Designing an antibody Fv against a COX assembly mitochondrial protein

The starting design was an antibody Fv set against a COX assembly mitochondrial protein from Ustilaginaceae, with VH covering a hydrophobic helical surface and VL meeting a neighbouring loop. All structures and outcomes here are model predictions, untested by experiment.

Target: MSSSTSDSTRPQRILSNREEDTLMKQQKAKALKQCRAQMQDFVECSKTRTISMLWSCRDQKHALRDCLRTYTSEEAMEREKQTFLQQPRDSDSRHV

Starting design: VH: EVQLQESGTELVKPGASVKISCKASGYTYKYPFAHWVKQRPEQGLEWIGYIFTFFGYTKYNEKFKVKATLTADQSSSTAYMQLNSLTSEDSAVYFCKRQDFENPPREYWGQGTTLTVSS VL: DIELTQSPSSLSASLGGKVTITCKASQDIEGFLGWYQHKPGKGPRLLIHYAGALQPGIPSRFRGSGSGRDYSFSISNLEGGDIATYYCLQGYLPSTFGGGTKLEIK

Structure prediction before any mutation:
Amino acid sequence: MSSSTSDSTRPQRILSNREEDTLMKQQKAKALKQCRAQMQDFVECSKTRTISMLWSCRDQKHALRDCLRTYTSEEAMEREKQTFLQQPRDSDSRHV
Amino acid sequence: EVQLQESGTELVKPGASVKISCKASGYTYKYPFAHWVKQRPEQGLEWIGYIFTFFGYTKYNEKFKVKATLTADQSSSTAYMQLNSLTSEDSAVYFCKRQDFENPPREYWGQGTTLTVSS
Amino acid sequence: DIELTQSPSSLSASLGGKVTITCKASQDIEGFLGWYQHKPGKGPRLLIHYAGALQPGIPSRFRGSGSGRDYSFSISNLEGGDIATYYCLQGYLPSTFGGGTKLEIK
Repeated sequence: MSSSTSDSTRPQRILSNREEDTLMKQQKAKALKQCRAQMQDFVECSKTRTISMLWSCRDQKHALRDCLRTYTSEEAMEREKQTFLQQPRDSDSRHV
Repeated sequence: EVQLQESGTELVKPGASVKISCKASGYTYKYPFAHWVKQRPEQGLEWIGYIFTFFGYTKYNEKFKVKATLTADQSSSTAYMQLNSLTSEDSAVYFCKRQDFENPPREYWGQGTTLTVSS
Repeated sequence: DIELTQSPSSLSASLGGKVTITCKASQDIEGFLGWYQHKPGKGPRLLIHYAGALQPGIPSRFRGSGSGRDYSFSISNLEGGDIATYYCLQGYLPSTFGGGTKLEIK
């Protein structure tokens, strides 16, 4: 991976649309795996509810939302984008 | 600000199937819940079911469990409802509602999809 | 299923007036009842949740109250923009709507 370490006029590489879509799908898959317990807690609390479940199961909702945000928030996505851009280019070097 | 775009008006024959869509604008993961509601002039409003799009978890009103199938495509932020074995009783306006995960949670409604089942 | 009996089915009132709509549940629903406004060509709009809690941006001239099986909804200082059909909705599985109240303003 080549990067502009000493030349501030050179633009930094950004992700392509395909690369961003792949990363978002990976982060969703990670969230679904890591947040399964919180999902189970929410489902159990909300099993007799529909419209009212986001109010009556507020604690379970907060726990689930916070867990999901660990992987899918804008901040989390930005961290993962930076990590991706720092990786060696074996299979992706020819994009843009 | 949030815009929900439902698929357009459908005219279909008895016995057919139709798939109605509900696309939310903005961030793909913002609206994890989608509900569907049927409106007929003489029967008012009926709740059909919901889908939790992150996990594909669904709940149905038993009245609609065989008639309707709820699915979602998370990457396009689109929820779907398929209606099977259509009869004139299925002629209605169908609304989608999306709920966010905020505190307090908010809800947003589509414009409605008119379905007409006629021979 | 929980039935909601909404009364009246229609109303006519004057600008600046007040109307009251009631909703009776077939069993105790513990305040898990919302009130919706529905205008032709648009989706419903949630005004009040949990019997009496106003949604953000909804004016306080909309009010809800009740507990157990008996709920009411009122609109004070009526405006032309309040012409709509109003529904109650209970939040247990399966959710059910009241029959609706069509409001006209003279």

Numbering is sequential along each chain. Binder residues are marked VH or VL; unmarked residues belong to the target.

VH Phe52, VH Phe54 and VH Phe55 together covered Leu32, Met39, Phe42, Leu64 and Leu68. CDR-H3 lay along Trp55, Lys61 and Arg65, while CDR-L3 hydrogen-bonded to the stretch from Thr48 to Ser52. Each mutant was built on and compared with the baseline, the best design up to that point.

1. The first mutant combined VH Phe101→Gln and VH Asn103→Tyr in CDR-H3 with VL Phe32→Tyr in CDR-L1. The old residues touched, respectively, Lys61, Leu64 and Arg65; His62; and Arg49, Ser52 and Ser56. The mutant was a far poorer predicted binder. It could not be placed reliably, so the cause was uncertain, though a polar glutamine may have suited Leu64 badly.

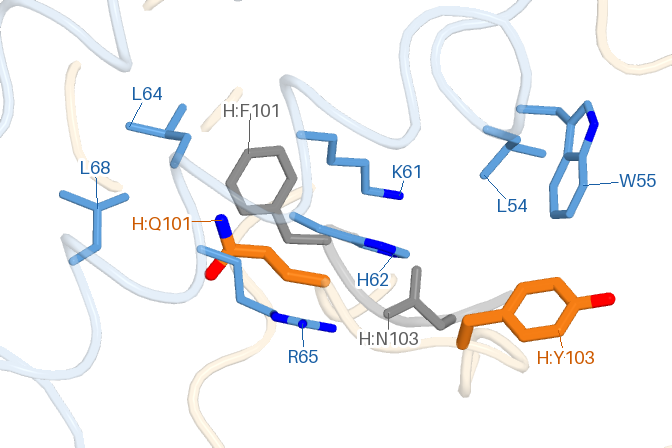
VH Phe101→Gln and VH Asn103→Tyr near Lys61, His62, Leu64 and Arg65, with old side chains gray, new ones orange and target residues blue. Only one of the repeated predictions is pictured each time, with dashes for its possible hydrogen bonds; some don't hold up in repeat predictions, and the text doesn't count them.

2. VL Leu93→Gly and VL Ser95→Pro altered CDR-L3, where the leucine touched Thr48 and Thr50, bonding backbone to backbone with the former, and the serine hydrogen-bonded to Thr50. The modelled interaction got weaker. Both new residues only grazed the target, the pose shifted, and VH Trp47 lost Thr50. Proline, rigid and unable to donate a hydrogen bond, may have disturbed the loop.

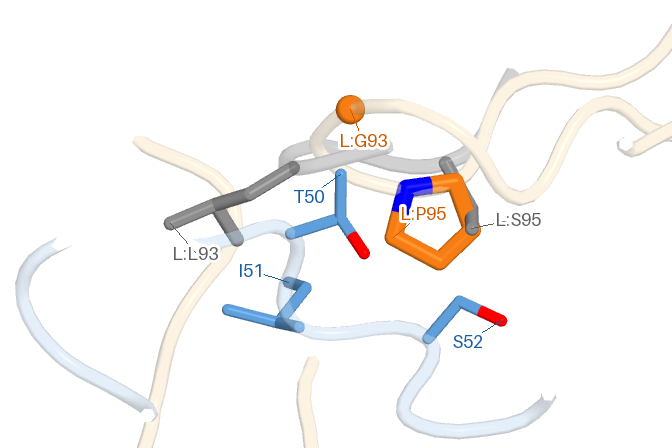
VL Leu93→Gly and VL Ser95→Pro near Thr50, Ile51 and Ser52, with the old binder laid onto the new pose.

3. VL Leu93→Gly was next paired with VH Tyr29→Phe. This CDR-H1 tyrosine touched Met24 and Thr72 and hydrogen-bonded to the Met24 backbone. The pair was predicted to be helpful and became the baseline. The phenylalanine kept both neighbours without the hydrogen bond, and the glycine backbone bonded to Thr50, perhaps aided by its flexibility. Glycine's presence here cast further suspicion on the earlier proline.

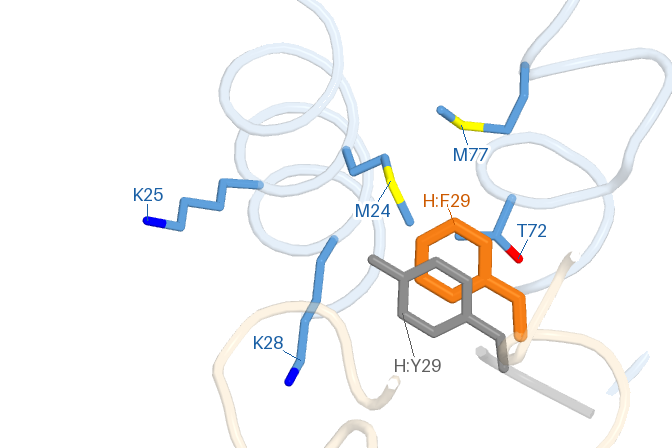
VH Tyr29→Phe beside Met24, Lys28 and Thr72.

4. VH Tyr31→Phe changed a CDR-H1 residue with no steady contact, and VH Glu102→Asp shortened one that formed a salt bridge with Arg65. Predicted binding was essentially unchanged, and the baseline stood. The phenylalanine found no lasting partner, and the aspartate only brushed Leu54 and Lys61. The salt bridge therefore seemed dispensable.

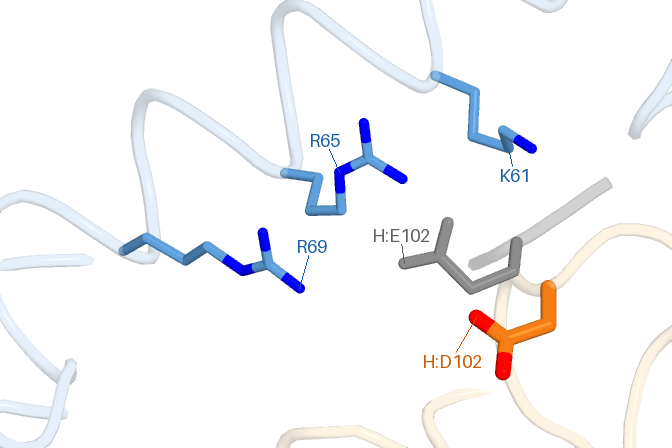
VH Glu102→Asp near Lys61, Arg65 and Arg69.

5. VH Glu102→Asp, again at the Arg65 salt bridge, accompanied VH Tyr50→Phe, whose CDR-H2 ring rested against Thr50 and Met53. The pair was predicted to be harmless but no help, and was not kept. The bridge disappeared, the ring retained its partners, and VH Lys59 gained hydrogen bonds to Ser46 and the Arg49 backbone.

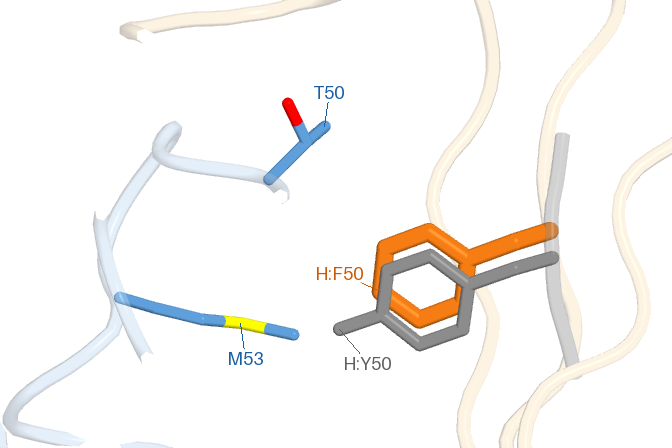
VH Tyr50→Phe against Thr50 and Met53.

6. VH Tyr50→Phe, at that same contact, was combined with VL Gly52→Ser, a CDR-L2 position with no steady partner. The modelled interaction stayed about level, so the baseline remained. The serine made no lasting contact, and the phenylalanine again held Thr50 and Met53, suggesting that the hydroxyl mattered little.

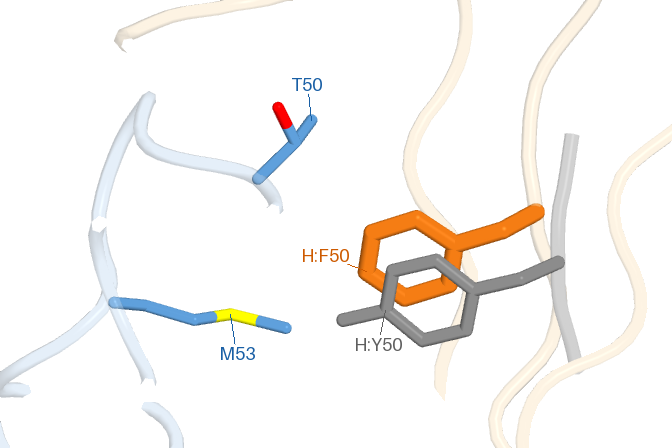
VH Tyr50→Phe with Thr50 and Met53.

7. VH Tyr31→Phe and VH Ala34→Ile changed two CDR-H1 residues, neither in steady contact with the target. This mutant outperformed the baseline in silico and replaced it. VH Phe31 now reached Leu68 and Thr72, and VH Thr28 met Met24. Because the same phenylalanine had found no partner in mutant 4, the isoleucine, itself still out of contact, may have repositioned the loop.

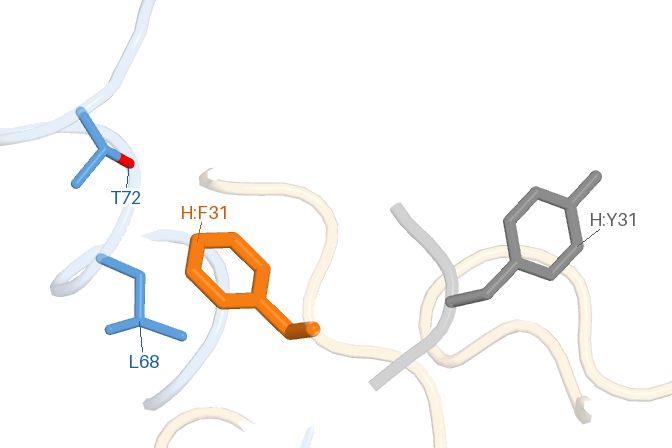
VH Tyr31→Phe near Leu68 and Thr72, with the old binder laid onto the new pose.

8. VH Tyr50→His replaced the ring against Thr50 and Met53, while VL Tyr92→Trp enlarged a CDR-L3 residue that touched Arg49 and bonded through its backbone to Ser52. Together they were predicted to weaken binding and were dropped. Tryptophan preserved the old contacts, but histidine lost Met53. A smaller, more polar ring probably suited methionine less well, though the tryptophan's bulk could also have contributed.

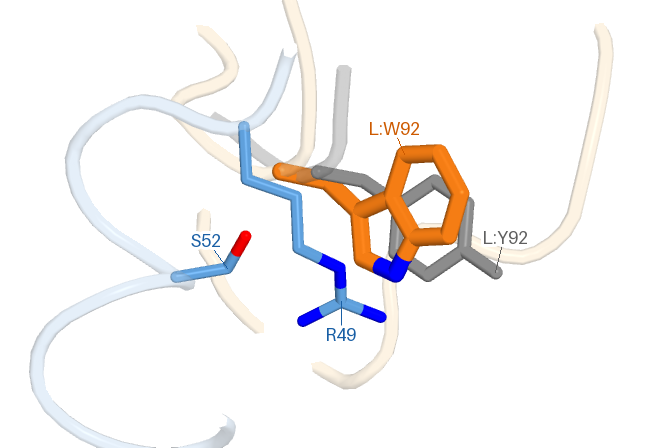
VL Tyr92→Trp beside Arg49 and Ser52.

9. The next substitutions were VH Phe55→Leu and VL Gly91→Leu. The CDR-H2 phenylalanine spanned Leu32, Met39, Leu64 and Leu68; the CDR-L3 glycine made backbone hydrogen bonds with Ile51 and Ser52. The modelled interaction got much weaker. VH Leu55 reached only Met39, and VL Leu91 touched Ile51 but lost the backbone bond to it. An underfilled hydrophobic patch and a crowded loop were both plausible causes.

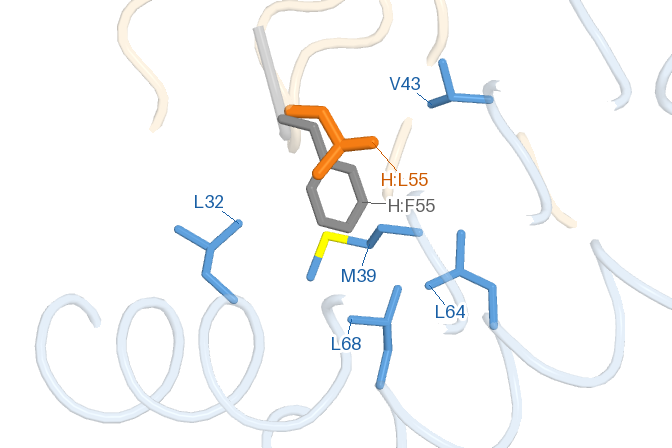
VH Phe55→Leu among Leu32, Met39, Leu64 and Leu68.

10. VH Phe31→Tyr, VH Ile34→Ala and VL Gly93→Leu restored starting residues. In the baseline, the phenylalanine touched Leu68 and Thr72, the isoleucine had no steady partner, and the glycine bonded to Thr50. The mutant underperformed by a wide margin in silico. The leucine regained Thr48, but the tyrosine lost its hold on the target. The earlier gains thus seemed to depend on these positions collectively, rather than on VH Phe29 alone.

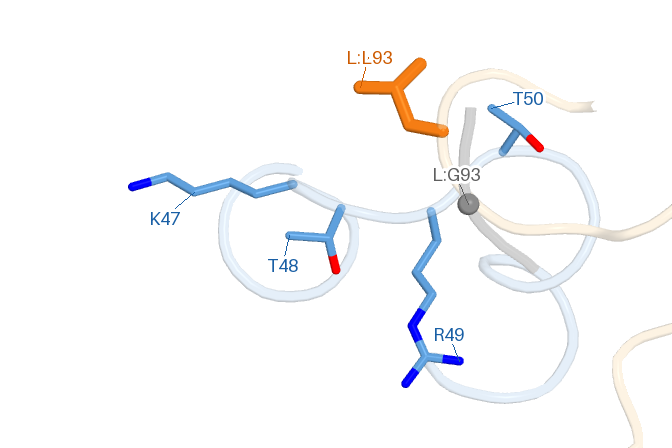
VL Gly93→Leu near Thr48, Arg49 and Thr50.

11. VH Tyr50→Phe, facing Thr50 and Met53, joined VL Tyr92→Asn and VL Ser95→Val. The VL tyrosine touched Arg49 and bonded to Ser52, and the serine hydrogen-bonded to Thr50. The result was a better predicted binder, adopted as the baseline. Asparagine hydrogen-bonded to Arg49 and Ser52, valine nestled against Thr50 and Ile51, and VL Glu30 gained a salt bridge with Arg49. Since VH Phe50 kept the same contacts and had appeared neutral before, the VL pair probably supplied the gain by matching polar and nonpolar neighbours.

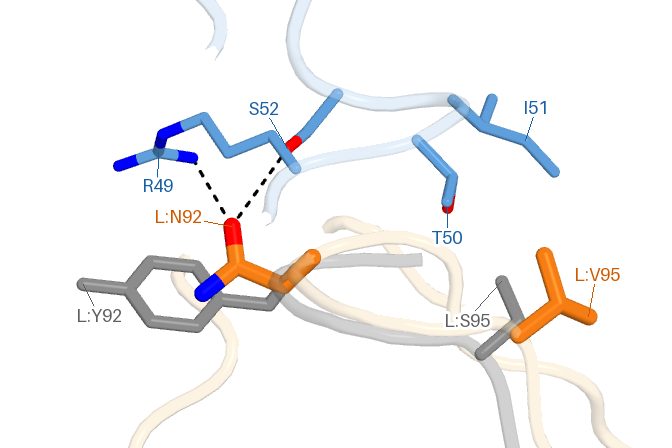
VL Tyr92→Asn and VL Ser95→Val along Arg49, Thr50, Ile51 and Ser52.

12. VH Phe29→Pro removed a ring touching Met24, Lys28, Thr72 and Met77, and VH Lys59→Thr removed a CDR-H2 side chain bonded to Ser46 and the backbones of Lys47 and Arg49. Predicted binding hardly moved, and the baseline was retained. Neither replacement made steady contact. The lost interactions may have been peripheral, or offset as VH Phe101 gained Phe42 and Leu54.

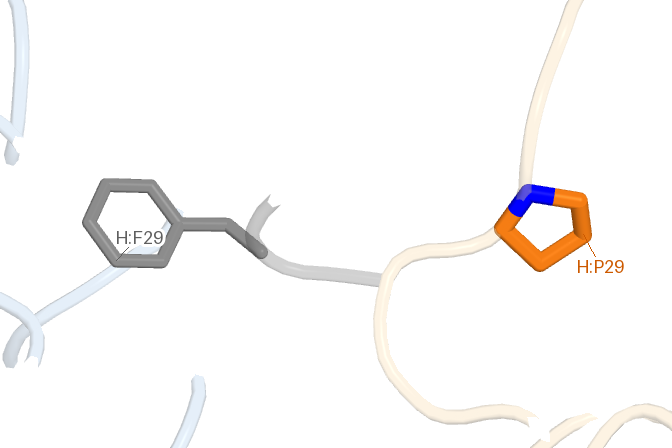
VH Phe29→Pro, with the old binder laid onto the new pose and no target residue close enough to draw.

13. VH Phe55→Trp enlarged the ring among Leu32, Met39, Leu64 and Leu68, while VH Tyr57→Asn removed the nearby one against Met39 and Val43. The pair was predicted to be very harmful. Tryptophan kept the old partners and added Cys35, whereas asparagine scarcely reached its own. Lost hydrophobic cover was a likely cause, although strain from the larger ring could not be excluded.

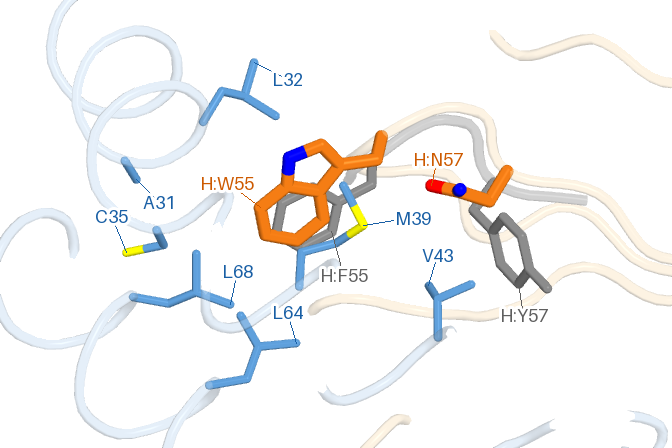
VH Phe55→Trp and VH Tyr57→Asn near Leu32, Cys35, Met39, Val43, Leu64 and Leu68.

14. VH Phe55→Val shrank the residue in that same patch, and VH Lys59→Glu reversed the charge bonded to Ser46, Lys47 and Arg49. These substitutions were predicted to weaken binding greatly. Valine touched only Met39, and glutamate had no steady partner. As mutant 12 had tolerated losing the lysine, the missing ring was the likelier cause, though the negative charge may have added to it.

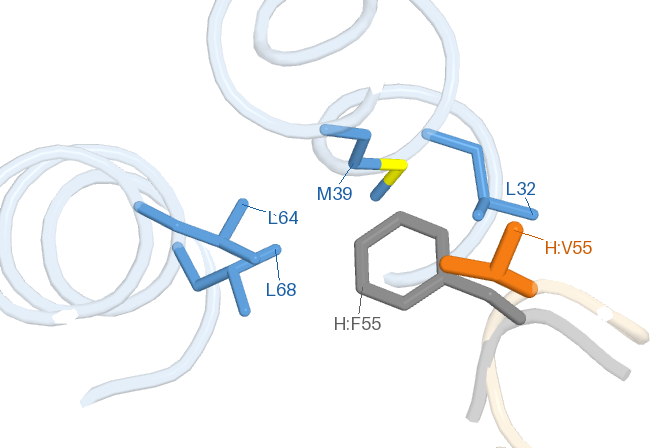
VH Phe55→Val facing Leu32, Met39, Leu64 and Leu68.

15. VH Phe31→Arg, VH Gln99→Ser and VH Phe101→Arg came together. The old residues, respectively, touched Leu68 and Thr72, grazed Ile51 and Leu54, and lay against Lys61, Leu64 and Arg65 with a backbone bond to Lys61. This was a much poorer predicted binder, with no dependable placement from which to read contacts. Arginines may have been ill suited to a surface of leucines and positive charges.

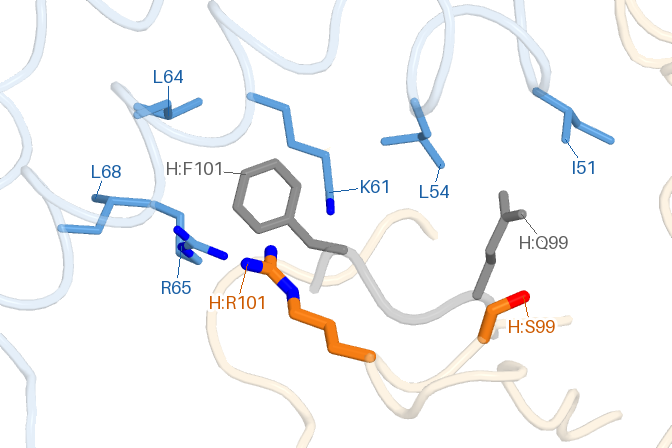
VH Phe101→Arg and VH Gln99→Ser near Ile51, Leu54, Lys61, Leu64 and Arg65, with the mutant laid onto the earlier design's pose.

Mutant 11 was the best design overall, a far better predicted binder than the start, with a confidently modelled interface. It carried VH Tyr29→Phe, VH Tyr31→Phe, VH Ala34→Ile, VH Tyr50→Phe, VL Tyr92→Asn, VL Leu93→Gly and VL Ser95→Val.

Final design: VH: EVQLQESGTELVKPGASVKISCKASGYTFKFPFIHWVKQRPEQGLEWIGFIFTFFGYTKYNEKFKVKATLTADQSSSTAYMQLNSLTSEDSAVYFCKRQDFENPPREYWGQGTTLTVSS VL: DIELTQSPSSLSASLGGKVTITCKASQDIEGFLGWYQHKPGKGPRLLIHYAGALQPGIPSRFRGSGSGRDYSFSISNLEGGDIATYYCLQGNGPVTFGGGTKLEIK

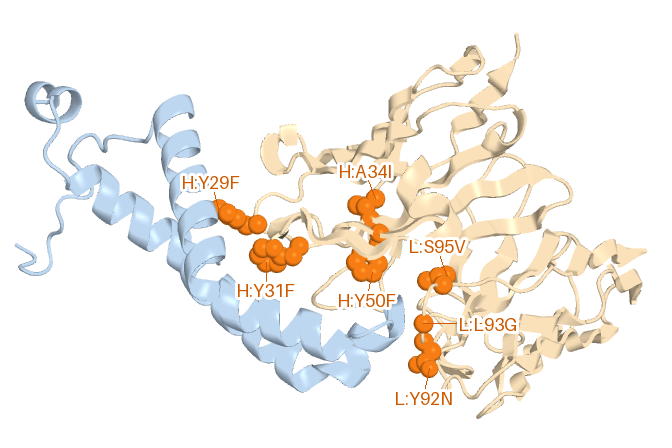
The whole final complex, with the target pale blue, the binder pale orange and side chains that differ from the start as orange spheres.

The predictions favored aromatic cover over the target's hydrophobic helical surface: VH Phe55 across Leu32, Met39, Leu64 and Leu68, VH Tyr57 at Val43, VH Phe101 at Leu64, and phenylalanine or tyrosine at VH 50 against Met53. VH Phe31 extended this cover when accompanied by VH Ile34. Along Arg49 to Ser52 they favored a compact CDR-L3, with glycines at VL 91 and 93 for backbone bonding, a polar asparagine at VL 92 and a small hydrophobic valine at VL 95. The side chains of VH Phe29, VH Lys59 and VH Glu102 appeared more negotiable. Although no substitution was tried singly, the predictions argued against small aliphatic residues at VH 55, polar or positive replacements for the central rings, leucine at VL 91 and proline at VL 95.